# Reviewing a nanobody against a sensor of an ECF-type sigma factor

The nanobody covers a mostly helical surface on its target, a sensor of an ECF-type sigma factor from Marinilabiliaceae. The patch mixes acidic side chains, lysines and small hydrophobic spots. All structures and binding effects here are computed predictions, with no experimental measurement behind them.

Target sequence: MNKTFLLIILFLSIHIFSWGQQFSREEKIERLKAQKVAFITNKLNLSTEEAQAFWPVYNDFFKKREGLARQKKQITLDLQNNWMKYSSEKKTELADSLINFRLKEAKLEQAYHQKFKSILSIDKVIKLYNSEQQYKNYLLTQIRNQNSLKPSQREAKRK

Starting nanobody: QVQLQESGGGLVQPGGSLRLSCAASGSTSRILTTGWYRQAPGKQRELVAAINILGRTDYADSVKGRFTISRDNAKNTVYLQMNSLKPEDTAVYYCTAQLIDAEDPYWGQGTQVTVSS

Co-folded model of the target and the binder:
């Protein structure tokens, strides 16, 4: 009984600690999403009614776009991890898939562009696309600054 | 998922009126925009009128002032009131719905409108 009870307590303690780490990561992700929402809302000067219609559509667009990005990343990692093992035919198949995902991304963007036009004035739709590009560039600059401060990253970049 | 059923088409003389109805069923709370497209023989399908979840309307220039789109949320039905009809309005009229979370719009089967003396 005491050994079984001690093992149960230890097992539960490990699970609680693991959930705490997962919660912190989820909190960071939610904070990043909130920052993007605030950035876009301010740039577009959305009315309350516009925001209520816009954000469900934008959130679904973002979710689907991230799904496609994850699939592309899986292909890229598969190629990186198996480059020396794969035949030219396999490498061609995976490269064709990457291009097909870019086409899917463009079609998704085209479809959701029509939805944004149905909610927002064209001026606000253009501001949306500008603000997304500005936010992406800001994030890329932050990543490059972190990488250029790491010695190993600086040496790899030089080579 | 939604199903769209058009009704109200038919034969009418120039200058006459018709009211088209588009009844929606299924996931109707997900509808962002409902609209009408038309296709005449040998022509491309074109937007006629649309109404979004905010109640904002959009019309093709060729129908402004003659056609009115409206919505009855209790019946999940969108109406197209077509007044001062012209032979050029002869087409198959299709109801369409954009959903918040579907990439492609949904389409009805179409209803024939014929304006002829």
């Amino acid at each position: 009984m005491n050994k079984t009870f001690l093992l149960i307590i230890l097992f539960l303690s490990i699970h609680i600690f693991s959930w705490g780490q997962q919660f912190s990561r989820e909190e960071k992700i939610e904070r990043l999403k909130a920052q993007k929402v605030a950035f876009i809302t301010n740039k577009l000067n959305l009315s309350t009614e516009e925001a209520q219609a816009f954000w469900p559509v934008y959130n679904d667009f973002f979710k689907k776009r991230e799904g496609l990005a994850r699939q592309k990343k899986q292909i890229t990692l598969d190629l990186q991890n198996n480059w020396m093992k794969y035949s030219s035919e396999k490498k061609t198949e995976l490269a064709d898939s990457l291009i097909n995902f870019r086409l899917k991304e463009a079609k998704l963007e085209q479809a959701y562009h029509q939805k944004f036009k149905s909610i927002l004035s064209i001026d606000k739709v253009i501001k949306l696309y500008n603000s997304e590009q500005q936010y992406k560039n800001y994030l890329l600059t932050q990543i490059r600054n972190q990488n250029s401060l790491k010695p190993s990253q600086r040496e790899a970049k030089r080579k | 998922q939604v199903q769209l059923q058009e009704s109200g088409g038919g034969l009418v003389q120039p200058g006459g009126s018709l009211r088209l109805s588009c009844a929606a069923s299924g996931s109707t709370s997900r509808i962002l925009t409902t609209g009408w497209y038309r296709q005449a023989p040998g022509k491309q399908r074109e937007l006629v009128a649309a109404i979004n979840i905010l109640g904002r309307t959009d019309y093709a220039d060729s129908v402004k002032g003659r056609f009115t789109i409206s919505r009855d949320n209790a019946k999940n039905t969108v109406y197209l009131q077509m007044n001062s009809l012209k032979p050029e309005d002869t087409a198959v009229y299709y109801c369409t719905a954009q959903l918040i979370d579907a990439e492609d719009p949904y389409w009805g089967q179409g209803t024939q409108v014929t304006v002829s003396s």

Numbering runs sequentially along each chain, without an antibody numbering scheme. Every swap is made in the binder, on the best design so far.

## Leucine 32 to arginine

The binder's Leu32, in CDR1, rests against the target's Val57, Lys115 and Ile119. With arginine here, the predicted association deteriorates sharply.

No reliable bound arrangement emerges. A long, positive side chain probably suits neither the two hydrophobic neighbours nor the lysine.

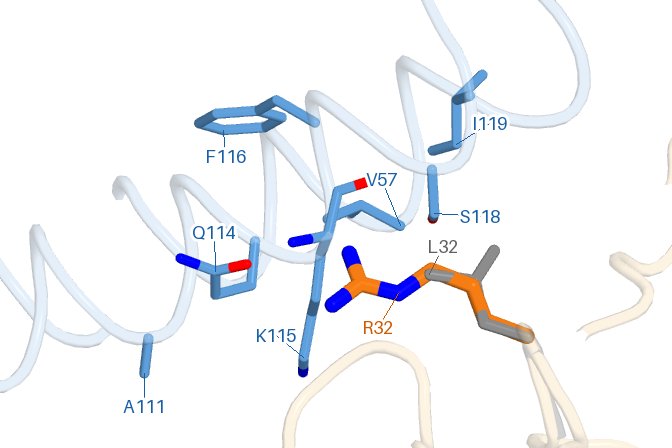
Leucine 32 to arginine, overlaid on the earlier pose near Val57, Lys115 and Ile119, with the old side chain gray, the new one orange and target residues blue. The close-ups each come from a single predicted structure, whose polar contacts are dashed; the text counts only contacts that most of the models share.

## Leucine 54 to tryptophan and aspartate 101 to leucine

Leu54 in CDR2 lies against the target's Glu49 and Ala53, while Asp101 in CDR3 hydrogen-bonds through its backbone to the target's Lys64. Were the binder to take on both swaps, the expected result would be a large loss of binding.

The mutant cannot be placed with confidence. Tryptophan may be too bulky, or leucine may sit poorly beside the lysine; the effects cannot be separated.

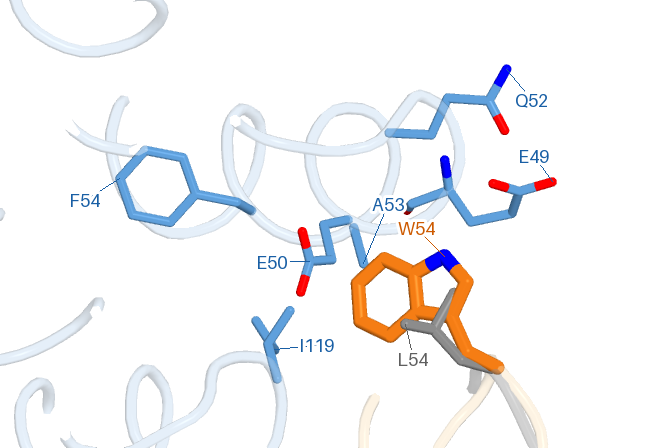
Leucine 54 to tryptophan, overlaid on the earlier pose near Glu49, Glu50 and Ala53.

## Glutamine 98 to leucine

Gln98 in CDR3 only grazes the target's Gln114, Lys115 and Ser118. The computation for leucine gives tighter binding.

Leu98 packs against Lys115, and the binder's Thr33, already hydrogen-bonded to Ser118, now also nestles against it. Lysine has a hydrocarbon stem beneath its charged tip, which leucine plausibly covers better than glutamine does. This mutant becomes the best design so far.

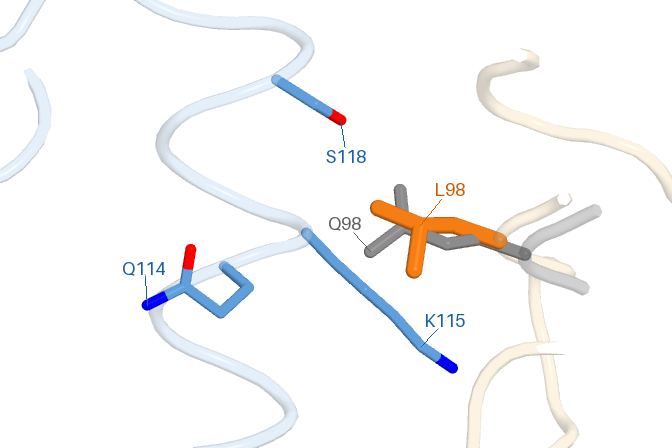
Glutamine 98 to leucine, beside Gln114, Lys115 and Ser118.

## Leucine 99 to alanine

Leu99 in CDR3 uses its backbone to hydrogen-bond to the target's Lys115. Relative to the best design so far, alanine makes a poorer predicted binder.

That bond survives, but packing is lost between the binder's Leu32, Leu54 and Leu98 and the target's Ile119, Ala53 and Lys115, respectively. The leucine side chain may therefore brace the binder's loops.

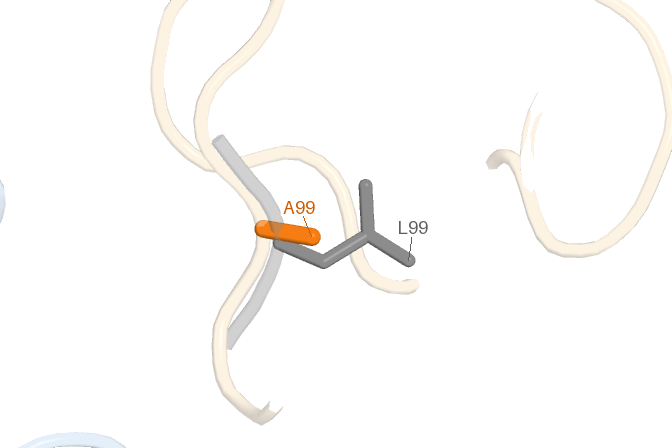
Leucine 99 to alanine, with no target residue near enough to be drawn.

## Leucine 32 to isoleucine and leucine 54 to arginine

Leu32 touches the target's Val57, Lys115 and Ile119, and Leu54 now lies across its Glu49, Glu50 and Ala53. Incorporating both swaps is predicted to reduce affinity greatly.

Ile32 keeps the same partners. Arg54 stays on Glu49 and hydrogen-bonds to the target's Gln52, but leaves Glu50 and Ala53 and forms no salt bridge. That lost packing is a plausible cause, though neither swap is tested alone.

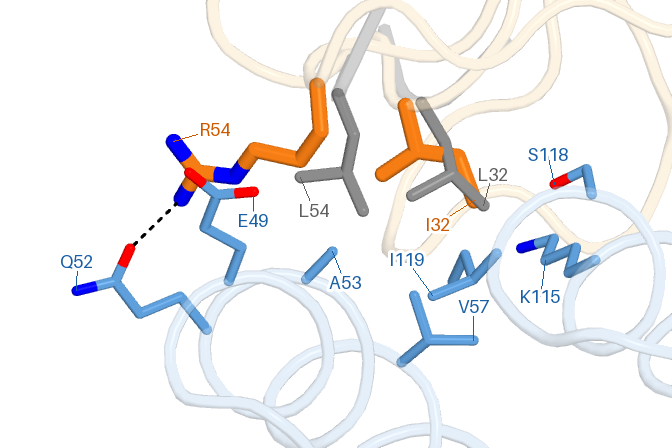
Leucine 32 to isoleucine and leucine 54 to arginine, with Glu49, Gln52, Val57 and Ile119.

## Leucine 98 to aspartate and alanine 102 to serine

Both CDR3 residues meet the target's Lys115, Leu98 by packing and Ala102 by a backbone hydrogen bond. With these swaps, the modelled association seems to deteriorate.

Both contacts persist, and Asp98 adds a salt bridge to Lys115. However, the binder's Ile100 loses its backbone bond to that lysine, Thr33 stops packing on the target's Ser118, and Asp101 approaches the target's like-charged Asp60. These costs apparently outweigh the new charge pair.

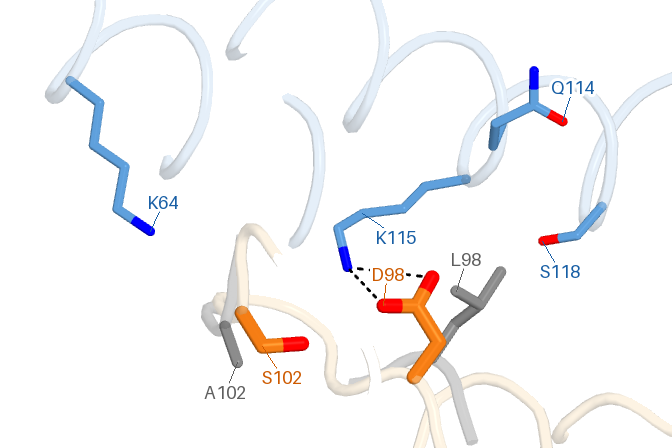
Leucine 98 to aspartate and alanine 102 to serine, with Lys64, Lys115 and Ser118.

## Alanine 102 to leucine

Ala102 offers its backbone to the target's Lys115. Were it to become leucine, the predicted result would be a severe loss of binding.

No dependable pose is found. A larger side chain probably lacks room where the loop runs so close to the target.

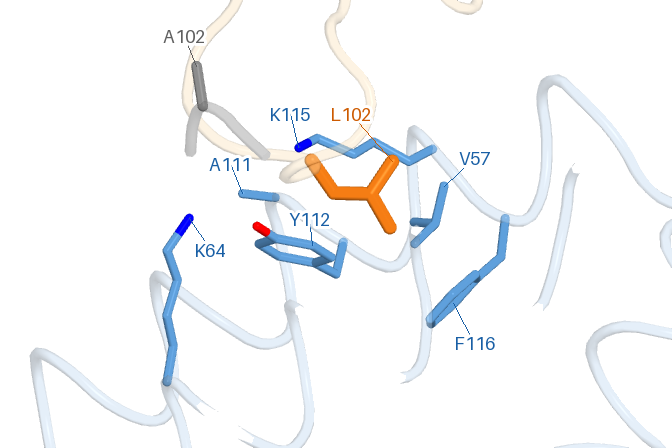
Alanine 102 to leucine, overlaid on the earlier pose near Ala111, Tyr112 and Lys115.

## Leucine 32 to isoleucine and glutamate 103 to glutamine

Leu32 sits on the target's Val57, Lys115 and Ile119, and Glu103 in CDR3 on its Leu108. Computed for this pair: tighter binding.

Ile32 again preserves its contacts, while Gln103 reaches the target's Tyr112 as well as Leu108. A neutral amide may lie more comfortably on these largely nonpolar side chains than a carboxylate, although the gain belongs to the pair. Both swaps join Leu98 in the best design so far.

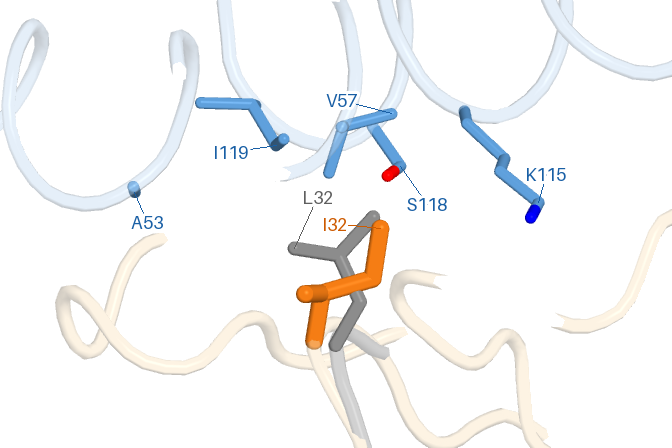
Leucine 32 to isoleucine, beside Val57, Lys115 and Ile119.

## Arginine 56 to lysine and isoleucine 100 to leucine

Arg56 in CDR2 forms a salt bridge with the target's Glu50 and a hydrogen bond to its Ile119 backbone. Ile100 in CDR3 covers the target's Pro56 and Val57 and bonds through its backbone to Lys115. Against the best design so far, this mutant is a far poorer predicted binder.

Its placement is uncertain. Charge and hydrophobicity are conserved, so shape probably matters: lysine may not span both partners, or leucine may fit less snugly.

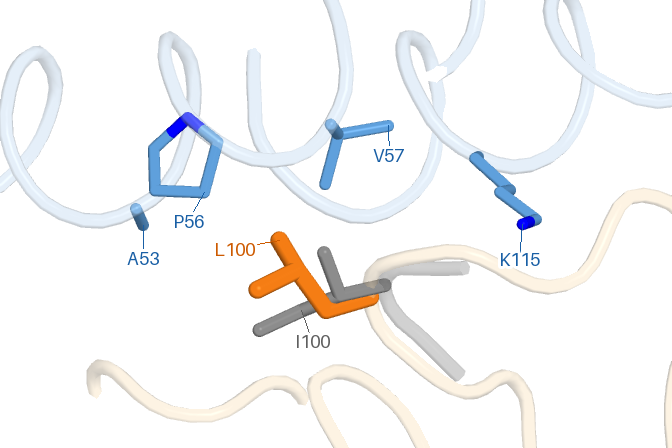
Isoleucine 100 to leucine, overlaid on the earlier pose near Pro56, Val57 and Lys115.

## Leucine 99 to glutamine and aspartate 101 to glutamine

The backbones of Leu99 and Asp101 hydrogen-bond to the target's Lys115 and Lys64, respectively. Incorporating two glutamines is expected to cut affinity steeply.

No convincing complex results. Glutamine could make the same backbone bonds, so those contacts do not explain the loss; a change in loop shape might.

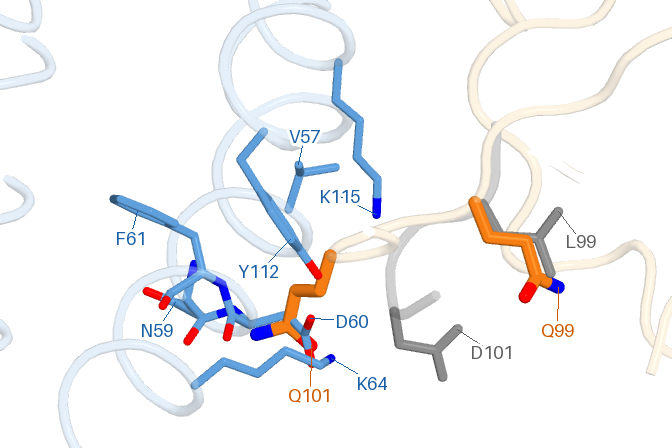
Leucine 99 and aspartate 101 to glutamine, overlaid on the earlier pose near Asp60, Lys64 and Lys115.

## Leucine 98 to valine

Leu98 leans on the target's Lys115. With valine, the predicted association weakens.

Val98 still touches the lysine, and the binder's Thr33 gains a bond to the target's Ser118 backbone, but Ile32 loses Val57 and Lys115. The shorter side chain, branched nearer the backbone, may disturb how CDR1 sits.

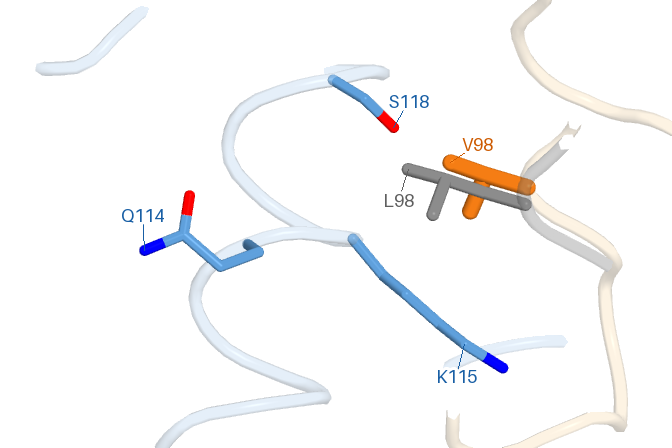
Leucine 98 to valine, beside Gln114, Lys115 and Ser118.

## Asparagine 52 to serine and arginine 56 to isoleucine

In CDR2, Asn52 and Arg56 hydrogen-bond to the backbone of the target's Ser118 and Ile119, and Arg56 also pairs with Glu50. Were both replaced, the computed result would be a major loss of binding.

The mutant has no trustworthy pose. Isoleucine's side chain can make neither of arginine's polar contacts, and serine may be too short; either could be responsible.

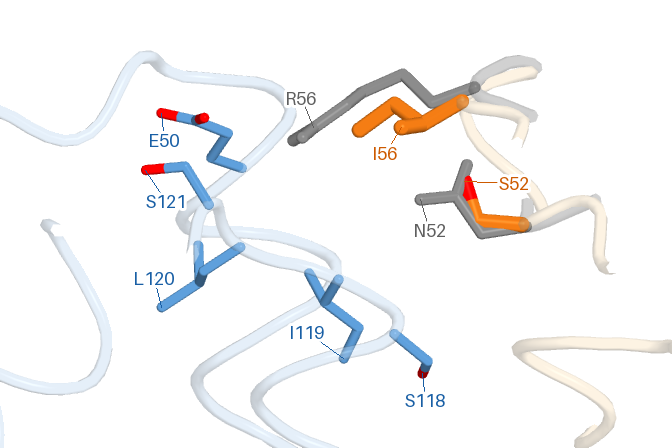
Asparagine 52 to serine and arginine 56 to isoleucine, overlaid on the earlier pose near Glu50, Ser118 and Ile119.

## Isoleucine 32 to proline and asparagine 52 to glutamine

Ile32 contacts the target's Val57, Lys115 and Ile119, while Asn52 bonds to its Ser118 backbone. The computation for this pair gives much weaker binding.

The bound position is unresolved. Proline may distort CDR1, or the longer glutamine may overshoot its partner.

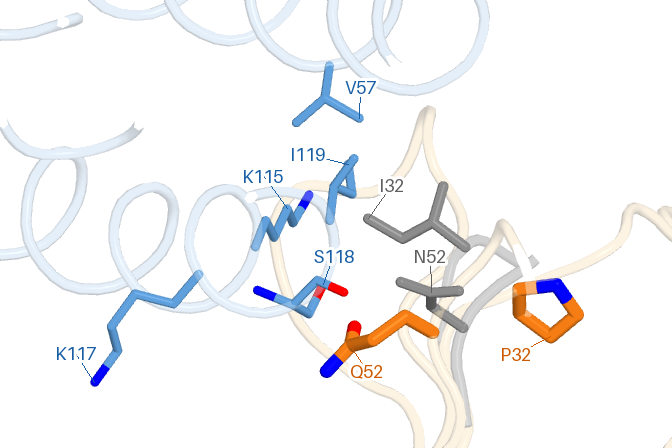
Isoleucine 32 to proline and asparagine 52 to glutamine, overlaid on the earlier pose near Val57, Ser118 and Ile119.

## Isoleucine 100 to aspartate

Ile100 covers the target's Pro56 and Val57, with a backbone bond to Lys115. Compared with the best design so far, aspartate makes a much poorer predicted binder.

The nanobody shifts, and Asp100 merely brushes those residues and the target's Asp60 and Tyr112. A carboxylate is probably a poor cover for a hydrophobic spot with an acid nearby.

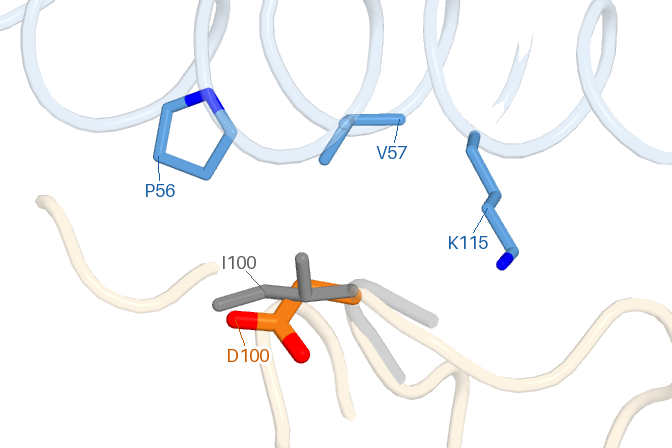
Isoleucine 100 to aspartate, beside Pro56, Val57 and Lys115.

## Isoleucine 53 to tyrosine

Ile53 in CDR2 rests on the target's Ala53. Incorporating tyrosine is predicted to lower affinity substantially.

Tyr53 keeps that contact and adds a hydrogen bond to the target's Glu49 backbone, while the binder's Leu54 loses Glu50. The ring may crowd its neighbour, but the contacts hardly explain so large a drop.

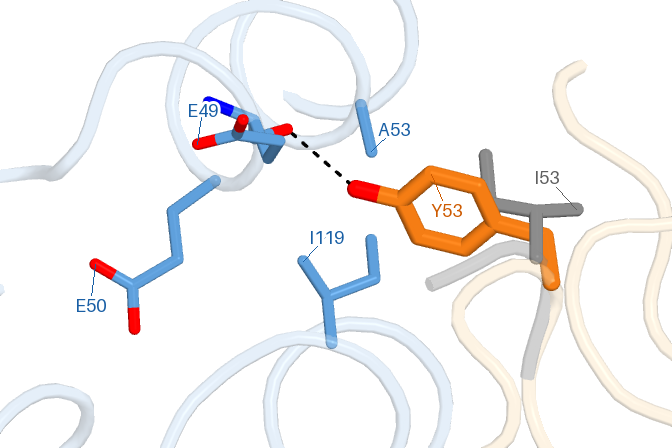
Isoleucine 53 to tyrosine, beside Glu49, Glu50 and Ala53.

## Leucine 98 to isoleucine

Leu98 lies along the target's Lys115. With isoleucine, the modelled association seems to worsen.

Ile98 retains the lysine contact, but the binder's Ile32 loses its own. Valine does likewise, suggesting that branching next to the backbone hinders the two positions from sharing Lys115.

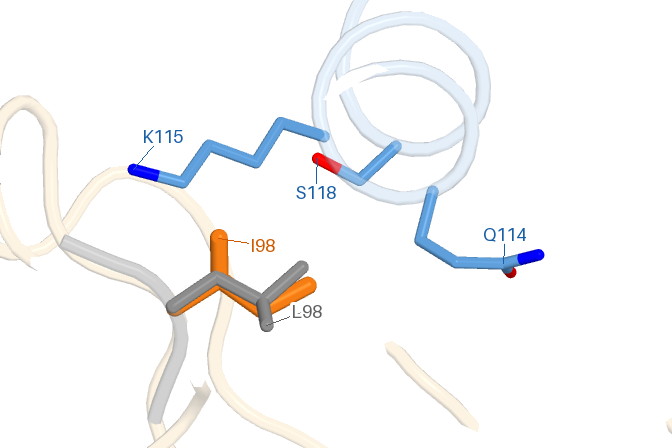
Leucine 98 to isoleucine, beside Gln114, Lys115 and Ser118.

## What this target asks of a binder

The best design overall carries leucine 32 to isoleucine, glutamine 98 to leucine and glutamate 103 to glutamine. It is predicted to bind far better than the start, with moderate confidence in its interface.

Final nanobody: QVQLQESGGGLVQPGGSLRLSCAASGSTSRIITTGWYRQAPGKQRELVAAINILGRTDYADSVKGRFTISRDNAKNTVYLQMNSLKPEDTAVYYCTALLIDAQDPYWGQGTQVTVSS

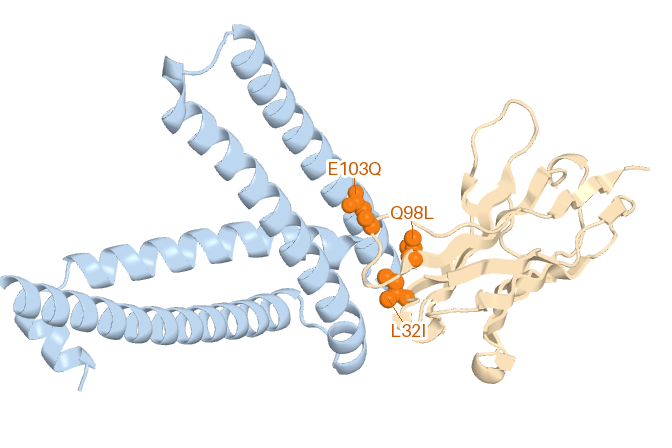
The final complex, with the target pale blue, the binder pale orange and side chains changed from the start as orange spheres.

The predictions favor surrounding the target's Lys115 with packing from binder positions 32 and 98 and backbone hydrogen bonds from 99, 100 and 102. They prefer leucine at 98 and 99, a small residue at 102, and isoleucine at 100 over the target's Pro56 and Val57. Position 32 suits an aliphatic side chain, with isoleucine favored together with glutamine at 103, which lies on the target's Leu108 and Tyr112.

They also favor keeping the binder's Ile53 and Leu54 against the target's helix from Glu49 to Ala53, and retaining the polar contacts of Thr33, Asn52, Arg56 and Asp101. The evidence for 52, 54, 56 and 101 comes only from paired swaps, and Thr33 is never varied.

The predictions disfavor arginine at 32, aspartate at 100, added bulk at 53 or 102, and valine or isoleucine at 98. A new salt bridge or hydrogen bond is no assurance of better predicted binding when existing packing is lost with it.